Interviewer: The target is a DUF1934 domain-containing protein from Bacillota. What is its sequence?

Designer: Target sequence: MTKDVLVTVRGLQMTPDGDDTIEVTTTGKYYEKDGKRYLFYDEIGDDTNLIVKNSIQITEEHVSVSKKGLINAQMNFEKENKLVSVYETPYGQMEMGVYTTGICIDERDDFLELKLEYLLEINNQHVSDSEILLQIRPQTN

Interviewer: And the minibinder you start from?

Designer: Starting binder: SARSRRIARLILRPLGRVPSRGELRQYRRRAEEFRRLERAAEDFDEDDEEEREVIRLLRIARFIFERMLEEAERRRRRR

The two are predicted to dock like this:
Amino acid sequence: MTKDVLVTVRGLQMTPDGDDTIEVTTTGKYYEKDGKRYLFYDEIGDDTNLIVKNSIQITEEHVSVSKKGLINAQMNFEKENKLVSVYETPYGQMEMGVYTTGICIDERDDFLELKLEYLLEINNQHVSDSEILLQIRPQTN
Amino acid sequence: SARSRRIARLILRPLGRVPSRGELRQYRRRAEEFRRLERAAEDFDEDDEEEREVIRLLRIARFIFERMLEEAERRRRRR
């Protein structure tokens, strides 16, 4: 069953040099199949016409976020585990390590909230304490 | 190191969001800055692990920013 939804994504990265935050609200597509939740939404640049396509797969123990656009990226979250994604370059690998400290899902009628808390590393160097808050609700009307 | 972490954070920004036109101009300037810093670093001590890691991260950052700019330019041409 596919639903049109309103998606709010808030990202927070906390570093010793300061905090960085991002907030996006947009429309997307949501469905559930075989105990898994799927979300798709696009981020469209106001003055550039560039698009980043987001695909998110959610289960109780694992969350996968795929971004396709200017640079393709994937992040995998599994509580109390460090999962590594590797990006190859001519100058060596860039390893993105995500150590997930929390996955919290709050589902109610016509509302789903996902909170991801994690430590982010690049090539084994800590970059930020990070949080993603994702809220999904039906489009009204 | 603080320097290595700062470079790593710069690498993460283009992965996180759709850039504005102003941000694309800044990314172009950053790629030029990274090329300049790479040239200035050619005389670094190759036996110093920390300096080698900084140079490697600078090269990776430049590569990522250049690929991002090329993709953005390619998409503009298709319109």

Interviewer: How should I take what you say about binding?

Designer: As computation: the complexes are modeled and the outcomes predicted from them, with nothing measured.

Interviewer: First, A8K, which puts a lysine in place of an alanine on the binder's helix 1. A help, a hindrance, or neither?

Designer: A hindrance, and a large one by prediction, so the starting design stays the current lead. Ala8 rests against the target's Ile122. The lysine mutant gives no pose reliable enough to read, so its contacts can't explain the drop. A likely reason is that a long, charged side chain suits a spot beside isoleucine poorly.

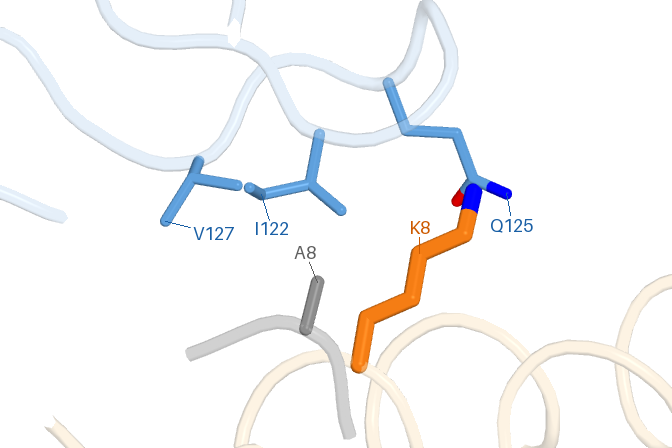
Close-up of A8K laid onto the earlier design's pose, with the old side chain gray, the new one orange, and target residues Ile122, Gln125 and Val127 blue. Throughout, dashed lines are the polar contacts of just the one model drawn; some don't hold up in repeat predictions, and the text doesn't count them.

Interviewer: Next is G16F, near the end of helix 1, trading a glycine for a phenylalanine. Does it strengthen or weaken the complex?

Designer: It strengthens it, according to the prediction, and G16F becomes the current lead. Gly16 has only slight contact with the target's Glu43 and Lys67. Phe16 lies against Met75 and Leu120. Elsewhere, binder Arg9 picks up Pro16 and Leu15 picks up Met94, while Leu12 lets go of Ile122 and Met68 of Leu70. My inference is that a large aromatic side chain gives this position a greasy surface that glycine can't offer.

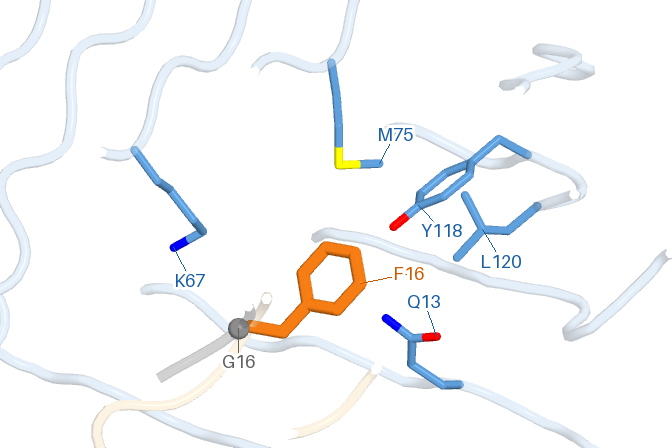
Close-up of G16F with target residues Gln13, Lys67, Met75, Tyr118 and Leu120.

Interviewer: Tell me whether R75K, on helix 3, leaves the binder better or worse off than the current lead.

Designer: Neither; predicted binding is about equal, and the lead is unchanged. Arg75 touches target Leu50 and its side chain hydrogen-bonds to the backbone of Asn49. Lys75 keeps the Leu50 contact but loses the hydrogen bond. Both side chains are long and positively charged, which may be why the swap costs so little.

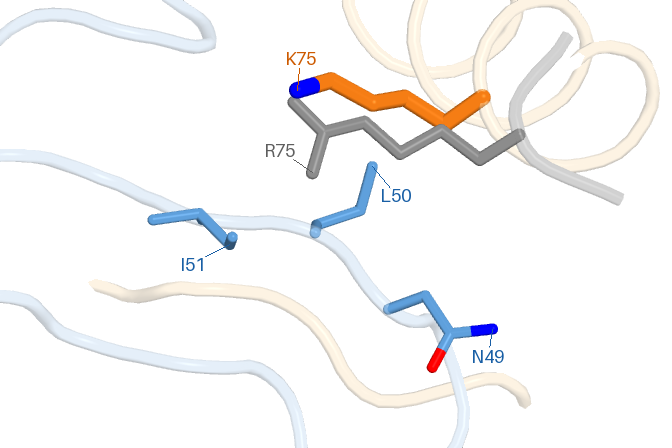
Close-up of R75K with target residues Asn49, Leu50 and Ile51.

Interviewer: Now E53N, also on helix 3: an acidic side chain becomes a shorter, neutral one. Does that undermine what the current lead does well?

Designer: No, it keeps pace in the prediction, though it isn't carried forward. Glu53 only grazes the target's Asn123, and Asn53 has no lasting contact. Away from the change, the side chain of binder Arg17 gains a hydrogen bond to the backbone of Thr21. With so little contact at 53 to begin with, there is probably little to lose.

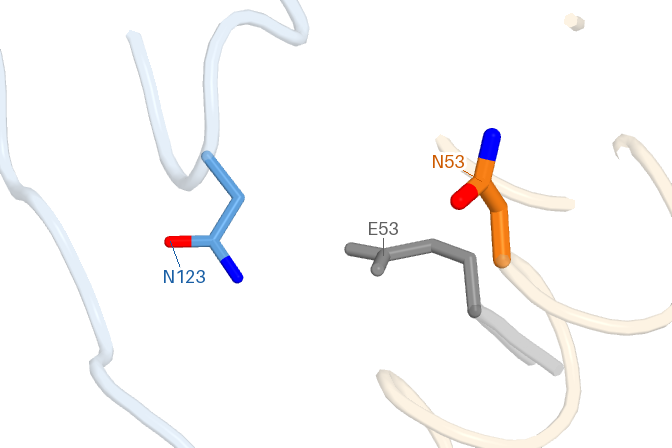
Close-up of E53N with target residue Asn123.

Interviewer: L24V, on helix 2, trims a leucine to a valine. Is it bad news for binding?

Designer: Yes, predicted binding suffers badly, and the current lead keeps its leucine. Leu24 sits against target Thr48 and Leu50; Val24 has only a faint contact with Thr48. There are changes further off too: binder Arg5 loses Gln125, and Arg9 swaps its salt bridge with Asp17 for one with Asp20. The smaller side chain probably can't reach Leu50 as leucine does, though the shifts around Arg9 may also matter.

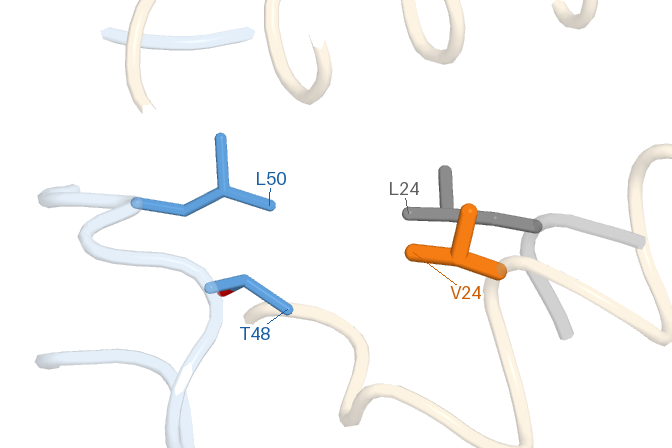
Close-up of L24V with target residues Thr48 and Leu50.

Interviewer: What's your verdict on R21G, at helix 2, where arginine gives up its whole side chain: help, hindrance, or neither?

Designer: Neither, really; the mutant is predicted to bind about as well, and the lead stands. That is surprising, because Arg21 looks busy. It lies against target Asp47, its backbone hydrogen-bonds to that residue, and its side chain hydrogen-bonds to Asp47's backbone. Gly21 loses all of that and just brushes Thr48. The contacts don't explain why the loss goes unpunished.

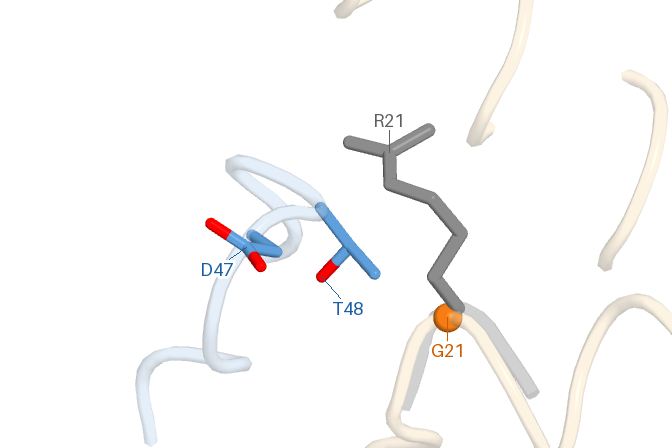
Close-up of R21G with target residues Asp47 and Thr48.

Interviewer: Back to position 75 on helix 3, this time with R75S. Does a short polar side chain strengthen or weaken the complex?

Designer: It does neither in the prediction, and the current lead is kept. The arginine's contact with target Leu50 and its hydrogen bond to the backbone of Asn49 give way to light touches on both residues. Meanwhile binder Leu15 gains Met96 and Met68 gains Leu70. Taken with R75K, this suggests that the position is tolerant and that its hydrogen bond isn't essential.

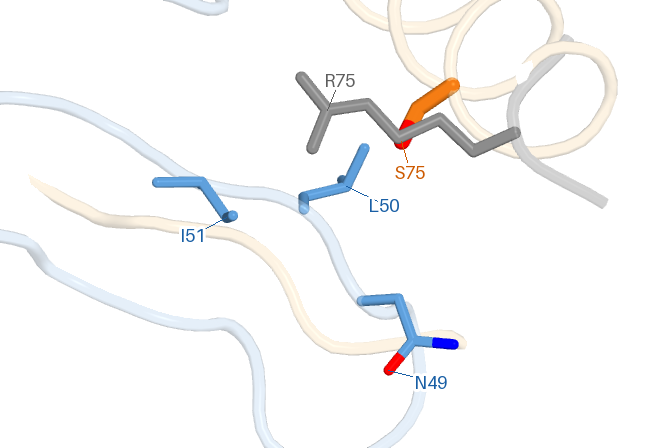
Close-up of R75S with target residues Asn49, Leu50 and Ile51.

Interviewer: I60V takes a single carbon off an isoleucine on helix 3. Is the binder better or worse than the current lead?

Designer: Worse, by prediction, though not drastically, so Ile60 stays. Both the isoleucine and the valine sit against target Met94, so that contact alone doesn't account for the result. Around it, binder Arg5 loses Gln125, Arg9 loses Pro16 and Leu15 loses Met94. There are gains as well: Arg9 hydrogen-bonds to Thr15, Leu12 meets Ile122 and Met68 meets Leu70. Perhaps the smaller side chain simply fills the space less well.

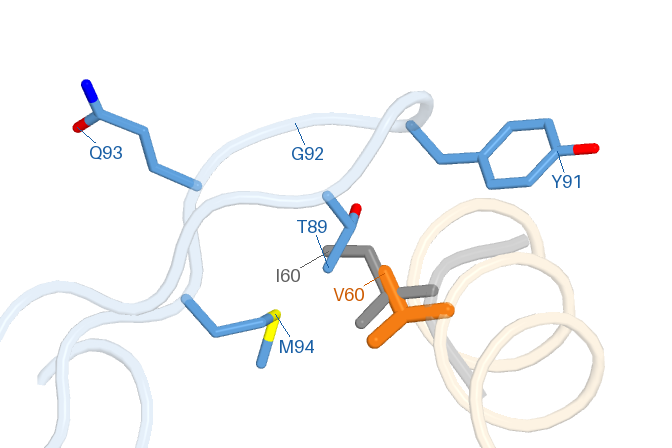
Close-up of I60V with target residues Thr89, Tyr91, Gly92, Gln93 and Met94.

Interviewer: M68I, on helix 3, exchanges a flexible hydrophobic side chain for a branched one. Does it undermine what the current lead already does?

Designer: No, it builds on it: binding is predicted to improve, and the current lead now carries G16F/M68I. Met68 has only passing contact with target Leu70, whereas Ile68 sits firmly against Ile71. Binder Arg17 also gains a side-chain hydrogen bond to the backbone of Thr21. The better hydrophobic contact with Ile71 is a plausible reason, but E53N gains that same Arg17 bond without any predicted benefit.

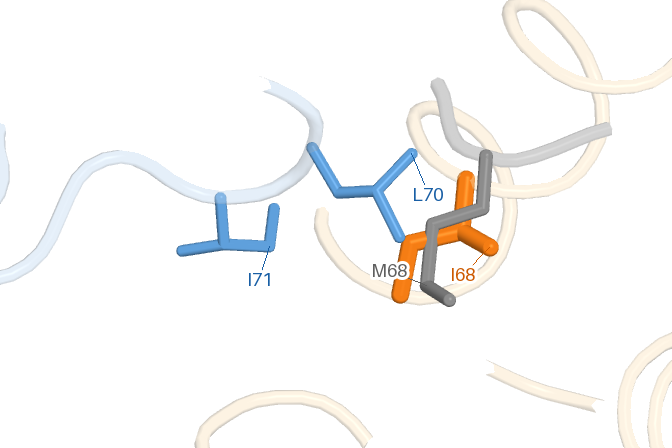
Close-up of M68I with target residues Leu70 and Ile71.

Interviewer: Then L12A, in the middle of helix 1, which cuts a leucine down to an alanine. Is that bad news?

Designer: No, good news: predicted binding rises again, and the current lead becomes G16F/M68I/L12A. Leu12 touches target Leu120 and Val127, and Ala12 keeps only Val127. The neighbors rearrange, however. Ala8 reaches Gln125, Leu15 trades Met94 for Met96, and Phe16 trades Met75 for Gly11, while Arg9 leaves Pro16. One reading is that a smaller residue here gives the rest of the helix room to settle, but that is an inference.

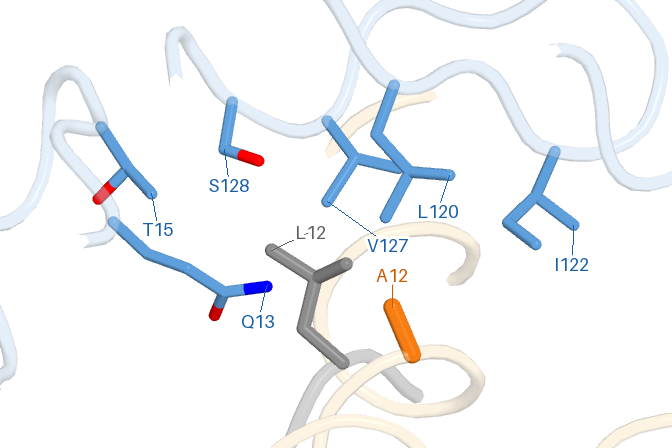
Close-up of L12A with target residues Gln13, Thr15, Leu120, Ile122, Val127 and Ser128.

Interviewer: With that new lead, A8K comes up again. Help, hindrance, or neither?

Designer: A hindrance, in the prediction, so Ala8 is kept. The pose is readable this time, and Lys8 looks well connected: it touches target Ile122 and Gln125, as alanine does, and adds hydrogen bonds to Gln125 and to the backbone of Ile122. Yet binder Ser4 loses Gln125, Ile11 loses Ile122 and Ala12 loses Val127. The new polar bonds seemingly don't repay the disturbance from a bulky, charged side chain.

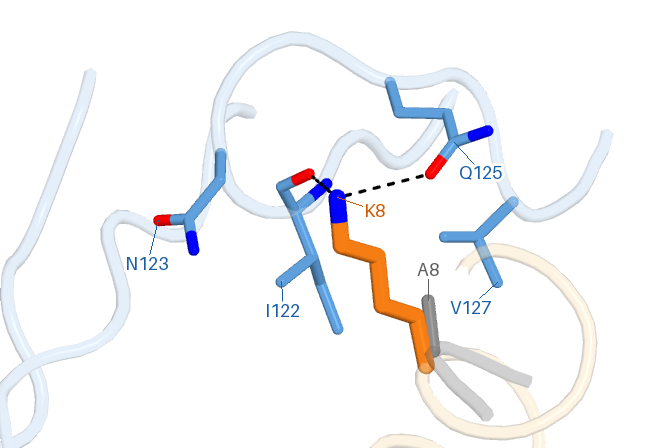
Close-up of A8K in the G16F/M68I/L12A background, with target residues Ile122, Asn123, Gln125 and Val127.

Interviewer: R56M, on helix 3, replaces a charged side chain with a hydrophobic one. Does the complex get stronger or weaker?

Designer: Neither, as far as the prediction can tell, and the lead doesn't change. Arg56 lightly touches the target's Tyr91, Gly92, Gln93 and Asn123; Met56 lightly touches Tyr91 and Asn123. Nearby, binder Ile60 moves from Tyr91 to Met94. Weak contacts are replaced by weak contacts, which fits a flat result.

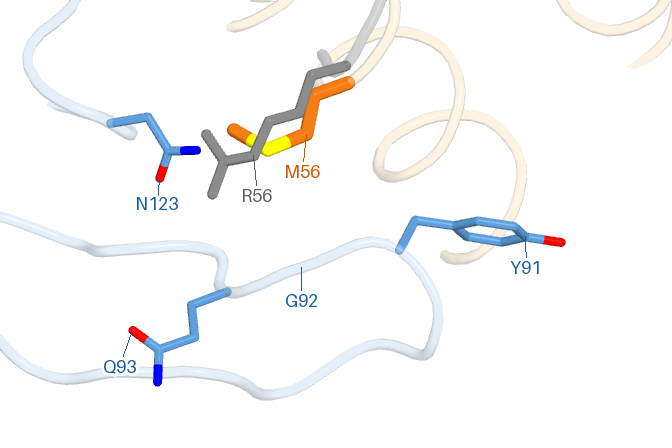
Close-up of R56M with target residues Tyr91, Gly92, Gln93 and Asn123.

Interviewer: F16G returns position 16 to the glycine of the starting design. Better or worse than the current lead?

Designer: Far worse, by prediction, and Phe16 stays. In the lead it lies among target residues Gly11, Leu12, Gln13, Asp20, Thr21 and Ile22. Gly16 merely brushes Lys67, and the whole pose shifts. Binder Arg9 loses both Thr15 and its salt bridge with Asp17, and Ile11 loses Ile122. Glycine has no side chain to fill that space, so the phenylalanine seems to help hold the binder in place.

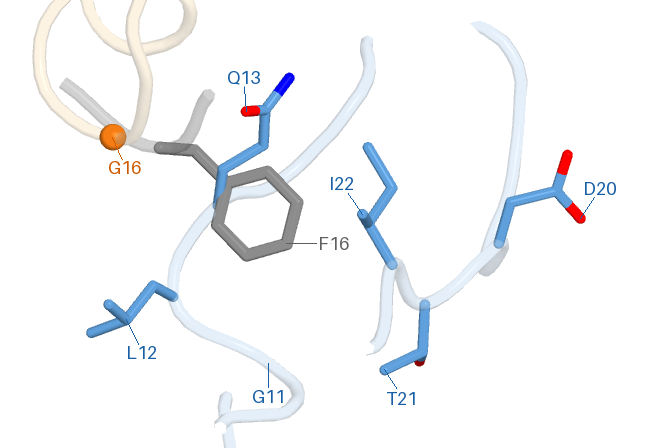
Close-up of F16G with target residues Gly11, Leu12, Gln13, Asp20, Thr21 and Ile22.

Interviewer: R67H, on helix 3, swaps arginine for histidine. Does it undermine the current lead?

Designer: No, it keeps pace in the prediction, and Arg67 is retained. Arg67 hardly meets target Tyr87. His67 looks more useful, touching Ile71 and hydrogen-bonding to the backbone of Leu70. But Phe16 gives up Gly11 for Met75 and Leu120, Ile11 loses Met94, and Leu15 exchanges Met96 for Met94. The local gain may be offset by those shifts.

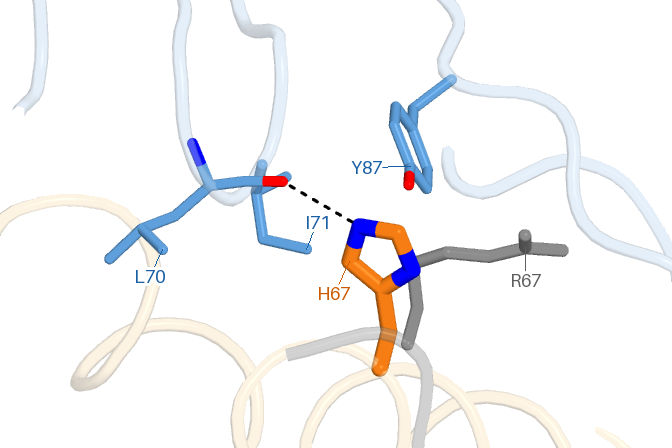
Close-up of R67H with target residues Leu70, Ile71 and Tyr87.

Interviewer: And R30N, on helix 2, arginine to asparagine: is it bad news for binding?

Designer: It's neutral news; predicted binding is about the same, and the lead stands. Neither Arg30 nor Asn30 has a steady contact with the target. Small differences appear elsewhere, with Leu15 gaining Met94, Ile11 losing it and Ala12 losing Val127. A position away from the interface would be expected to matter little.

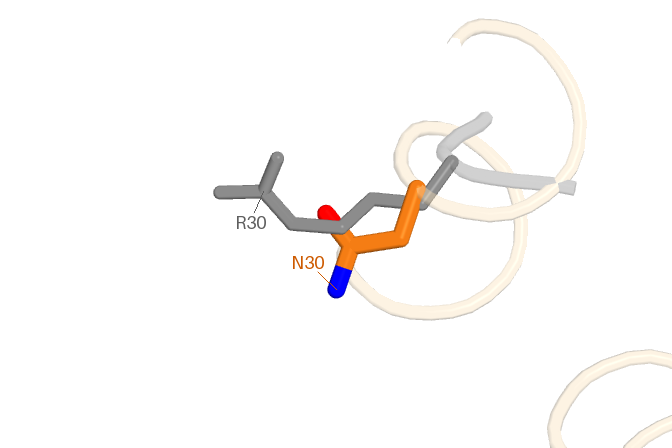
Close-up of R30N, where no target residue is near enough to be drawn.

Interviewer: V18Y, in the loop after helix 1, brings in a large aromatic side chain with a hydroxyl. Your verdict?

Designer: A hindrance, predicted to be severe, so Val18 remains. Val18 touches target Glu43, Gly45, Leu50 and Val52. Tyr18 holds on to Glu43 and Gly45, adds Ile44 and hydrogen-bonds to that residue's backbone, but loses Leu50 and Val52. Tyrosine is probably too big to sit where valine does, and one hydrogen bond doesn't make up for the lost hydrophobic contacts.

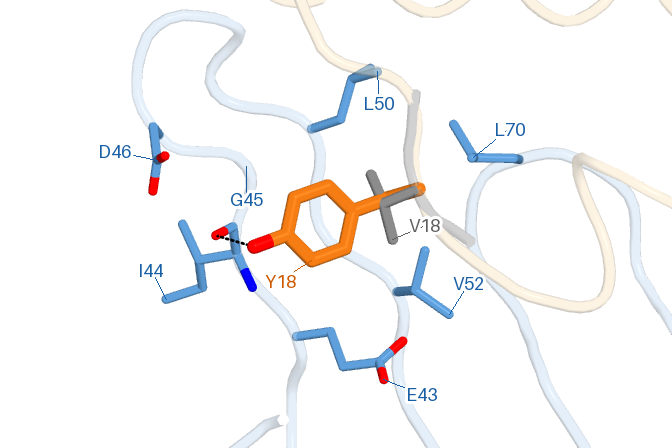
Close-up of V18Y with target residues Glu43, Ile44, Gly45, Asp46, Leu50, Val52 and Leu70.

Interviewer: So which design comes out on top?

Designer: The one carrying G16F/M68I/L12A, predicted to bind far better than the starting design. Final binder: SARSRRIARLIARPLFRVPSRGELRQYRRRAEEFRRLERAAEDFDEDDEEEREVIRLLRIARFIFERILEEAERRRRRR

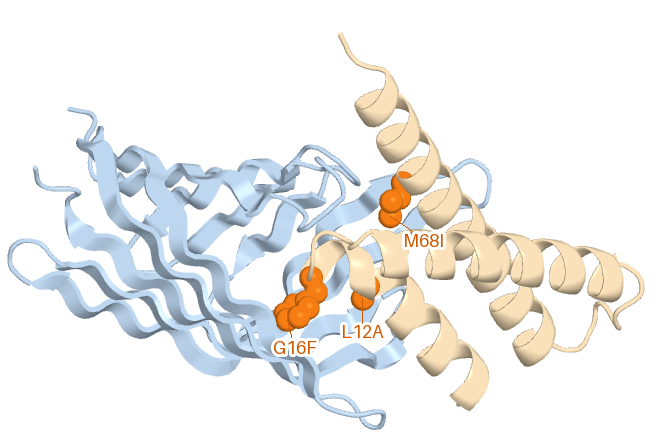
The whole final complex, with the target pale blue, the binder pale orange, and the side chains changed from the start shown as orange spheres.

Interviewer: What does this target want from a binder?

Designer: The predictions favor a mostly hydrophobic face with each side chain sized to its place. On helix 1, position 16 wants a phenylalanine rather than glycine, a preference seen in two backgrounds. Position 8 wants to stay small and uncharged, since lysine is predicted to hurt there both times. Alanine beats leucine at position 12, though that is tested only with Phe16 and Ile68 already present.

Interviewer: And beyond helix 1?

Designer: Val18 and Leu24 both meet target Leu50, and the predictions favor keeping them: tyrosine is too much at 18, valine too little at 24. On helix 3, isoleucine is favored over valine at 60 and over methionine at 68, where it meets Ile71.

Interviewer: Where is there freedom, and what should be avoided?

Designer: The changes tried at 21, 30, 53, 56, 67 and 75 are predicted to be roughly neutral, so those positions have some latitude. Other contacts, such as Arg9 with Asp17 or Phe63 with Thr89, Pro90 and Tyr91, look useful but are never tested directly. What to avoid is trading a well-fitted hydrophobic contact for a new hydrogen bond: A8K and V18Y both gain one in the model, and both are predicted to lose binding.